# Side-chain replacements in a minibinder against a GNAT family acetyltransferase

The target was an acetyltransferase (GNAT) family protein from Actinomycetes.

Target sequence: MELVRFDGAYAGTVAGWAASVEETRWWCSRDEVTPETVAGWVAQPDTEAYGLMAAGELVAFGELWVEEDEAEAELARLIVAPGHRGRGLGRRFVSLLTREALRRKPAVCLRVNPANTRALRCYAAVGFRAVPQERADEWNRDQPEAYVWLCHEPAA

Starting binder sequence: GLLERIKAALEKYFRLKRPRLDEEAAELFEAFKDDLAEYIYENPKKPELFDKFVAEYSDKYDFSKLSPEQYEKLMAIAVRVMRRVFRDR

Folding the sequences together gives this model.
């Protein structure tokens, strides 16, 4: 399995991966995703899109968001292909993407809907931990609903 | 409300980006920021939102004088508001 920069030719493939409106909302806060939606994400500034390749097939997609003036990079829009639903695959992808993010910033964070317990367990298994409550409150102040915020920092 | 949160976020991220903007880009952002806030409020998940805002407001504002690099810096402010105010993940 190999972490690669996302090839835009796969935009239509990724757009079809969410199985329901609820999964789409957990993935990317939308009711639907089209190939144009994915292409638009890839084109956004300060965004790095990645894929996970296994045996010549794209099996996961995600983004790394980097702001020059923030201490943390953020992992976003993470999804695993429906035909490749191993818990080890999601953990592998998040682990590889976290390593890439740590080359850019001293910490890596992500936000997750508190109802998405499978994702919470996956991130915990990779070593993500809840941010301090004061920080979570600050980061949620501008959000329409409260997320669980998790961060991964290198060992001291 | 939500519109006020969008305006506050635009102002915050503009202030943080300001040292990287030339005077023309900064003056232009100050001129259009309230229109952009309302546009984001009305179109919270629109693909390529900033490009479409620019197209719709080109009669009111002169965007043609922005270098490609300055244009992308202004777009980055809008993208950051979408990421931090909405669930556009």
């Amino acid at each position: 399995m190999e972490l690669v920069r996302f090839d835009g030719a796969y935009a239509g493939t990724v757009a079809g991966w969410a199985a329901s409106v609820e999964e789409t909302r957990w993935w990317c806060s939308r009711d639907e995703v089209t190939p144009e939606t994915v292409a638009g994400w890839v084109a956004q500034p300060d965004t790095e899109a990645y894929g996970l390749m296994a045996a010549g097939e794209l099996v996961a997609f995600g983004e790394l968001w980097v702001e020059e003036d923030e201490a943390e990079a953020e992992l976003a829009r993470l999804i695993v292909a429906p035909g490749h639903r191993g818990r080890g695959l999601g953990r592998r992808f998040v682990s590889l993407l976290t390593r890439e993010a740590l080359r850019r910033k001293p910490a890596v964070c992500l936000r997750v809907n508190p109802a998405n317990t499978r994702a919470l367990r996956c991130y915990a298994a990779v070593g993500f931990r809840a941010v301090p409550q004061e920080r979570a409150d600050e980061w949620n102040r501008d959000q329409p609903e409260a997320y669980v915020w998790l961060c991964h920092e290198p060992a001291a | 409300g939500l519109l006020e949160r969008i305006k506050a976020a635009l102002e915050k991220y503009f202030r943080l980006k300001r040292p990287r903007l030339d005077e023309e880009a900064a003056e232009l952002f100050e001129a259009f920021k309230d229109d952009l806030a309302e546009y984001i409020y009305e179109n919270p998940k629109k693909p390529e939102l900033f490009d479409k805002f620019v197209a719709e407001y080109s009669d009111k504002y002169d965007f043609s004088k922005l270098s490609p690099e300055q244009y992308e810096k202004l777009m980055a402010i809008a993208v950051r508001v979408m990421r931090r105010v909405f669930r556009d993940r």

All structures and effects on binding described here came from computation rather than experiment.

## The binder's central loop

The replacement E48Y raised predicted affinity over the starting design. The binder's glutamate had made no lasting contact from this loop, whereas tyrosine lay against E36, A39 and G40 of a target helix. The small alanine and glycine probably left room for a flat ring, and removing a negative charge near target E36 may also have helped. Nearby, binder P47 settled against target E36 and T37, and binder K52 formed a salt bridge with E36, although binder V79 and R83 lost contact with target P45 and Q44, respectively. This variant became the reference, the design on which further replacements were made and judged.

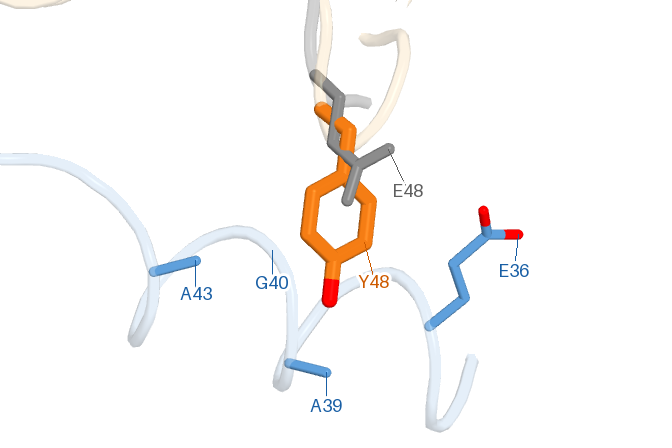
E48Y, with the old side chain in gray, the new one in orange, and target E36, A39, G40 and A43 in blue. Only one of the repeated predictions is pictured each time, with dashes for its possible hydrogen bonds; the text follows the consensus of the predictions, so the two can differ.

## Helix 4 and the C-terminal tail

M82H was far inferior to the reference by the score and was discarded. The methionine, in binder helix 4, had only grazed target Q44, yet the variant could not be placed reliably on the target. So marginal a contact did not explain the loss; the more polar, less flexible histidine may have disturbed the binder's own packing.

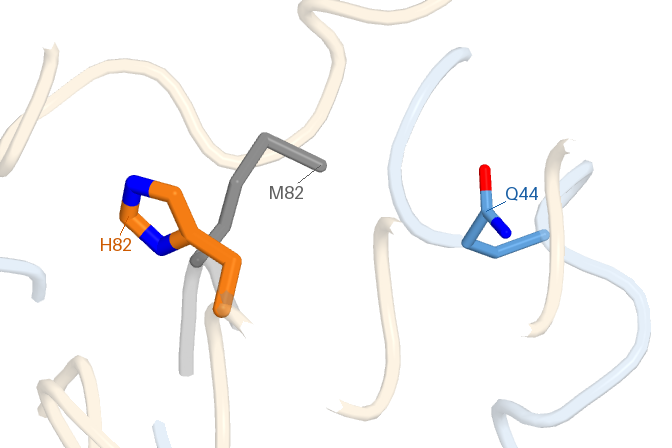
M82H beside target Q44.

With D88N, predicted affinity stayed about level, and the reference kept its aspartate. In the binder's tail, D88 had formed salt bridges with target R30 and R77, while the neutral asparagine offered a hydrogen bond to R30. Elsewhere, binder R5 gained a hydrogen bond to the backbone of target D142, and binder E72 and V79 met target P45. Either these gains compensated, or the charge pairs had contributed little.

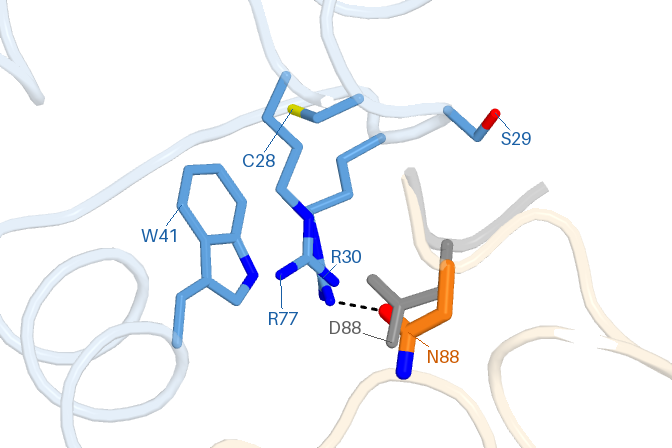
D88N among target C28, S29, R30, W41 and R77.

Predicted affinity fell sharply with M75F, which was not retained. The methionine in helix 4 had rested against target P45, and with phenylalanine the model found no dependable binding arrangement. Both side chains are hydrophobic, so the difficulty was probably shape: a flexible chain can mould itself around a proline where a rigid aromatic ring may not fit.

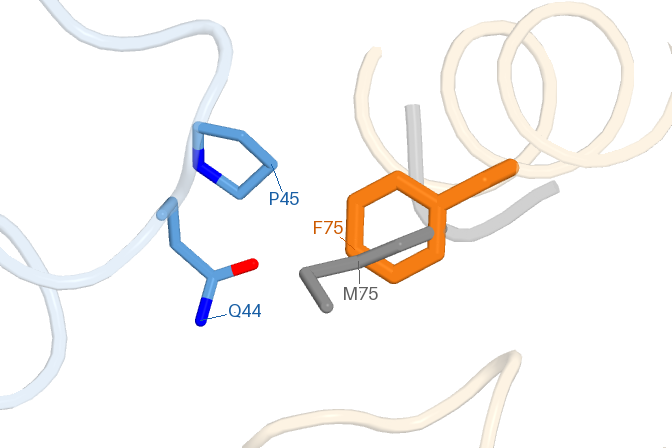
M75F next to target Q44 and P45.

R89F was on a par with the reference by the score and was not adopted. In the reference, the binder's terminal arginine had bonded to target R77 through its backbone. Phenylalanine leaned on target S29 instead, and binder V79 regained contact with target P45. The arginine side chain therefore seemed dispensable in this setting.

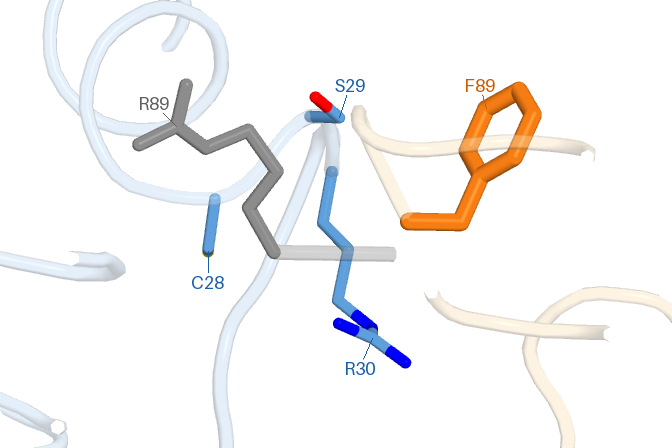
R89F near target C28, S29 and R30, with the old binder laid onto the new pose.

R83W caused a large fall in predicted affinity, so arginine stayed. From helix 4, R83 had hydrogen-bonded to target T47, lain against W65 and paired with E67. The tryptophan variant yielded no trustworthy model of the complex. A long, slender side chain with a charged tip plausibly suited this mixed aromatic and polar site better than a bulky, neutral indole.

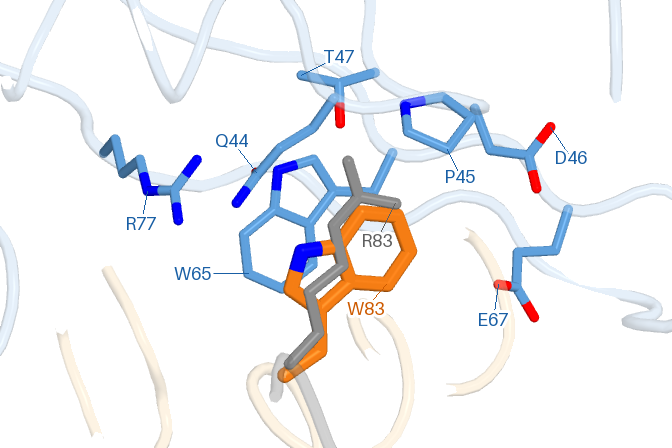
R83W with target residues including Q44, T47, W65, E67 and R77.

R87G proved far superior by the score and joined E48Y in the reference. The arginine, just past helix 4, had touched target S29 and Y147 in the starting design but had no stable partner once E48Y was present. Glycine formed a hydrogen bond to target S29 through its backbone. In helix 1, binder R5 bonded to the backbone of target D142, and binder R20 lay against target E68 and paired with D69, while binder R84 lost its salt bridge to target E74. Glycine can adopt backbone angles unfavorable to other residues, which may have let the tail fit the target more closely.

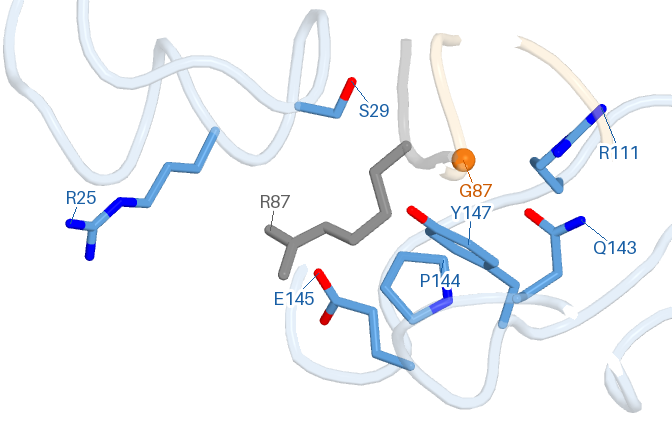
R87G with target residues including R25, S29, R111, P144 and Y147.

A76K lowered predicted affinity steeply and was dropped. The alanine in helix 4 had sat against target P45. Lysine preserved that contact and added a salt bridge to target D46, so the contacts alone did not account for the result. One possibility was that only a small side chain allowed the helix to approach this target loop without strain.

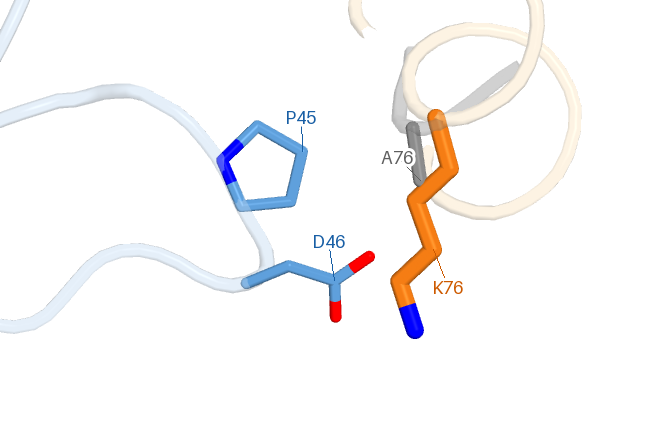
A76K facing target P45 and D46.

## Helix 1 and the binder's loops

L16K left predicted affinity essentially unchanged and was not carried forward. Leucine and lysine alike only brushed target D69 from helix 1. Binder K17 gained a salt bridge with target D46 as binder R20 lost its pairing with D69, suggesting that charge pairs along this acidic surface could be exchanged at little cost.

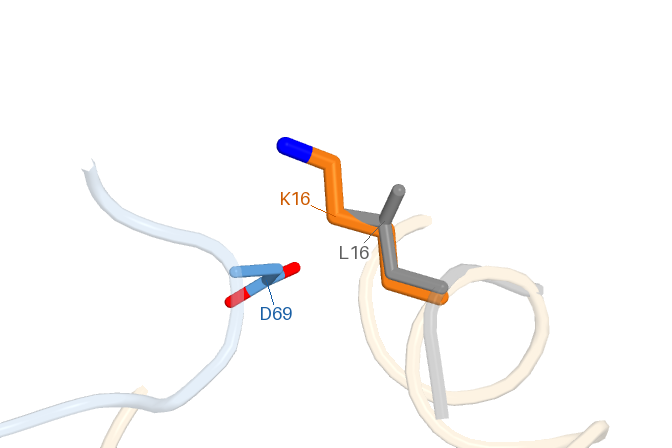
L16K beside target D69.

The double replacement P47K+D88Y was markedly inferior by the score, and the reference stood. Binder P47 had nestled against target E36 and T37, while binder D88 had formed salt bridges with target R30 and R77 and bonded to R77 through its backbone. The variant's position on the target was too uncertain to assign new contacts. Losing proline's rigidity or crowding the tail with tyrosine could each have been responsible. The earlier tolerance of D88N argued against loss of the negative charge as the sole cause.

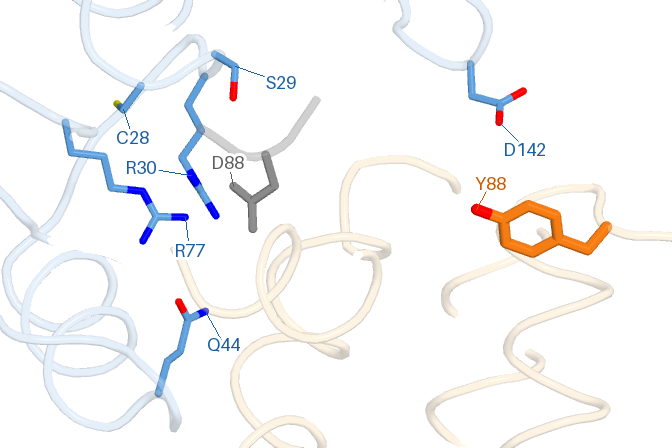
D88Y near target S29, R30, R77 and D142, with the variant laid onto the earlier design's pose.

R5P made no appreciable difference to predicted affinity and was set aside. The arginine's hydrogen bond to the backbone of target D142 disappeared, and proline found no regular partner. Salt bridges from binder R20 to target D69 and from binder R83 to target E67 also lapsed, so none of these interactions appeared essential. Proline usually disrupts helices, but may have been tolerated this near the start of helix 1.

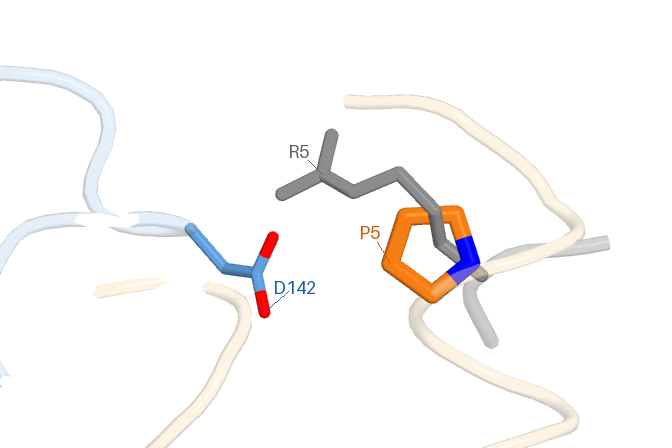
R5P opposite target D142.

By the score, R89K was comparable to the reference, which kept arginine. In this background R89 hydrogen-bonded to the backbones of target W26 and R111, lay along R111 and Y147, and used its own backbone to bond with target S29 and R77. Lysine preserved all but the hydrogen bond to R111 and avoided a close approach to that residue's positive charge, effects that may have cancelled. The backbone of binder R83 also gained a hydrogen bond to target Q143.

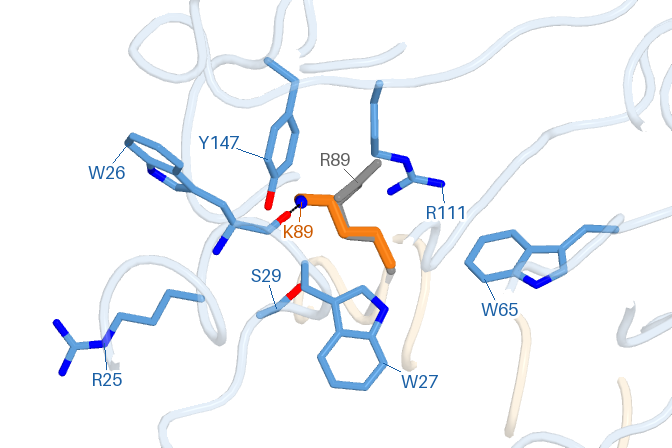
R89K with target residues including W26, S29, R111 and Y147.

## The ends of helix 4 and the chain termini

Predicted affinity rose with E72Q+F86V, and both replacements entered the reference. Before and after the change, binder position 72 only skimmed target P45, and position 86 only skimmed target P144. The salt bridge from binder R83 to target E67 was lost, so the contacts gave no evident reason for the gain. Removing a negative charge near an acidic target surface, or trimming bulk beside the tail, might have helped, but neither replacement was examined alone.

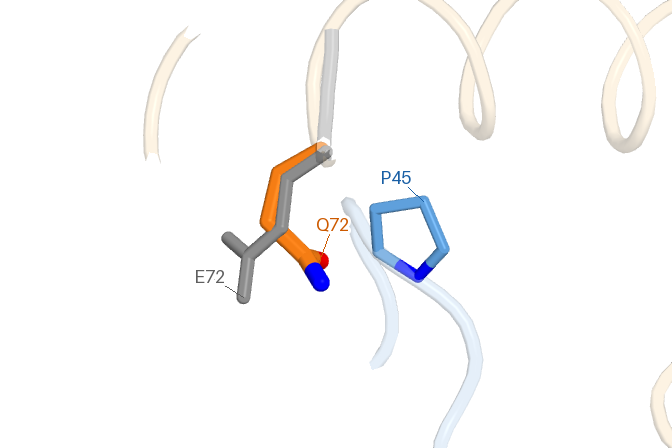
E72Q next to target P45.

R89H was neither superior nor inferior by the score and was not kept. Histidine maintained the backbone-mediated hydrogen bonds to target S29 and R77 and the packing against R111 and Y147. It gave up arginine's bonds to the backbones of target W26 and R111, but reached W65 and hydrogen-bonded to Y147. As with phenylalanine and lysine, the terminus seemed able to trade one set of contacts for another.

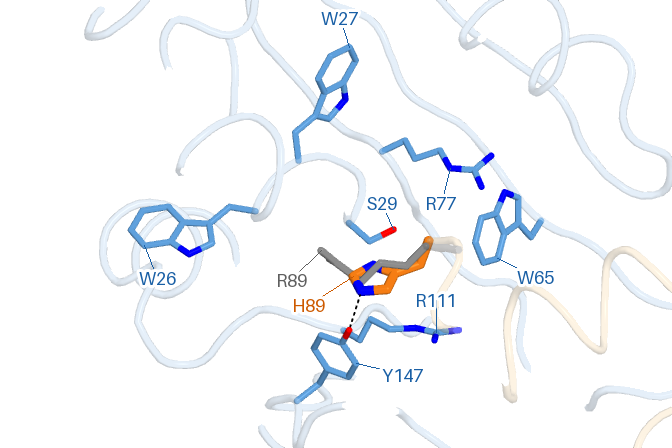
R89H among target W26, S29, W65, R77, R111 and Y147.

After R5K, predicted affinity was much as before, and the reference was unchanged. Arginine had hydrogen-bonded to the backbone of target D142, whereas the shorter lysine made only glancing contact with target R141 and D142. Together with R5P, this suggested that the bond added little.

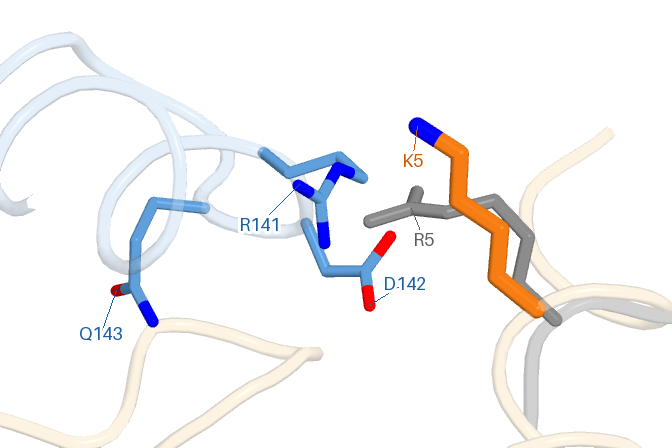
R5K near target R141, D142 and Q143.

Q72N roughly matched the reference by the score, and glutamine was retained. Either amide sat at the fringe of target P45, and a new hydrogen bond from binder R89 to target Y147 brought no clear benefit. Side-chain length at position 72 appeared unimportant between these neutral residues.

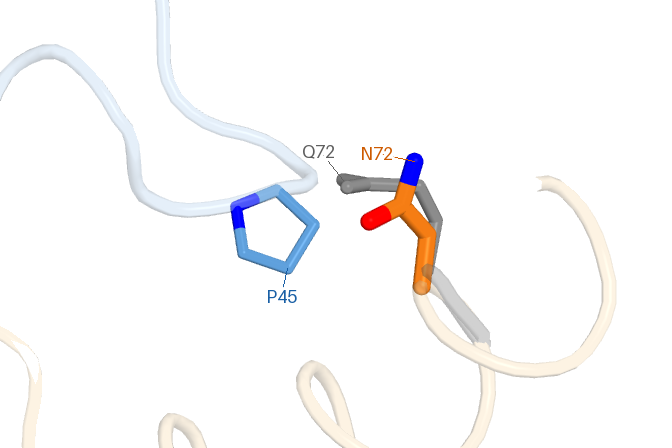
Q72N beside target P45.

## The interface as a whole

The best design overall carried E48Y+E72Q+F86V+R87G. It was far superior to the starting design by the score, and its interface was predicted with confidence.

Final binder sequence: GLLERIKAALEKYFRLKRPRLDEEAAELFEAFKDDLAEYIYENPKKPYLFDKFVAEYSDKYDFSKLSPEQYQKLMAIAVRVMRRVVGDR

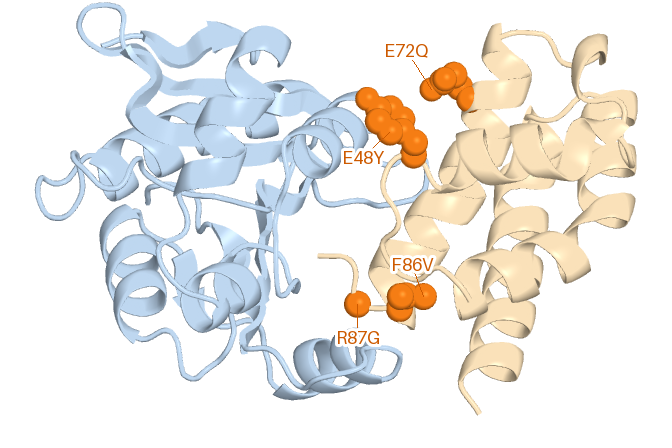
The final complex, with the target in pale blue, the binder in pale orange, and side chains that differ from the start as orange spheres.

The predictions favored a binder whose helix 4 fitted closely against target P45 through aliphatic side chains: a flexible M75, a small A76 and V79. Further along, binder R83 reached target Q44, T47 and W65, while binder R80 and R84, which were never varied, met the acidic target loop spanning E67 to E70. Beyond this helix, the predictions favored tyrosine at binder position 48, lying on the target helix from E36 to A43 alongside binder P47, and glycine at position 87, in a tail whose backbone bonded to target S29 and R77.

Binder positions 5, 16 and 89 tolerated every replacement tried, position 72 accepted either amide, and position 88 accepted asparagine. The predictions disfavored aromatic rings at positions 75, 82 and 83, lysine at position 76 despite its added salt bridge, and the combination P47K+D88Y. For modelled affinity against this target, side chains of suitable size and shape appeared to matter more than additional charge pairs.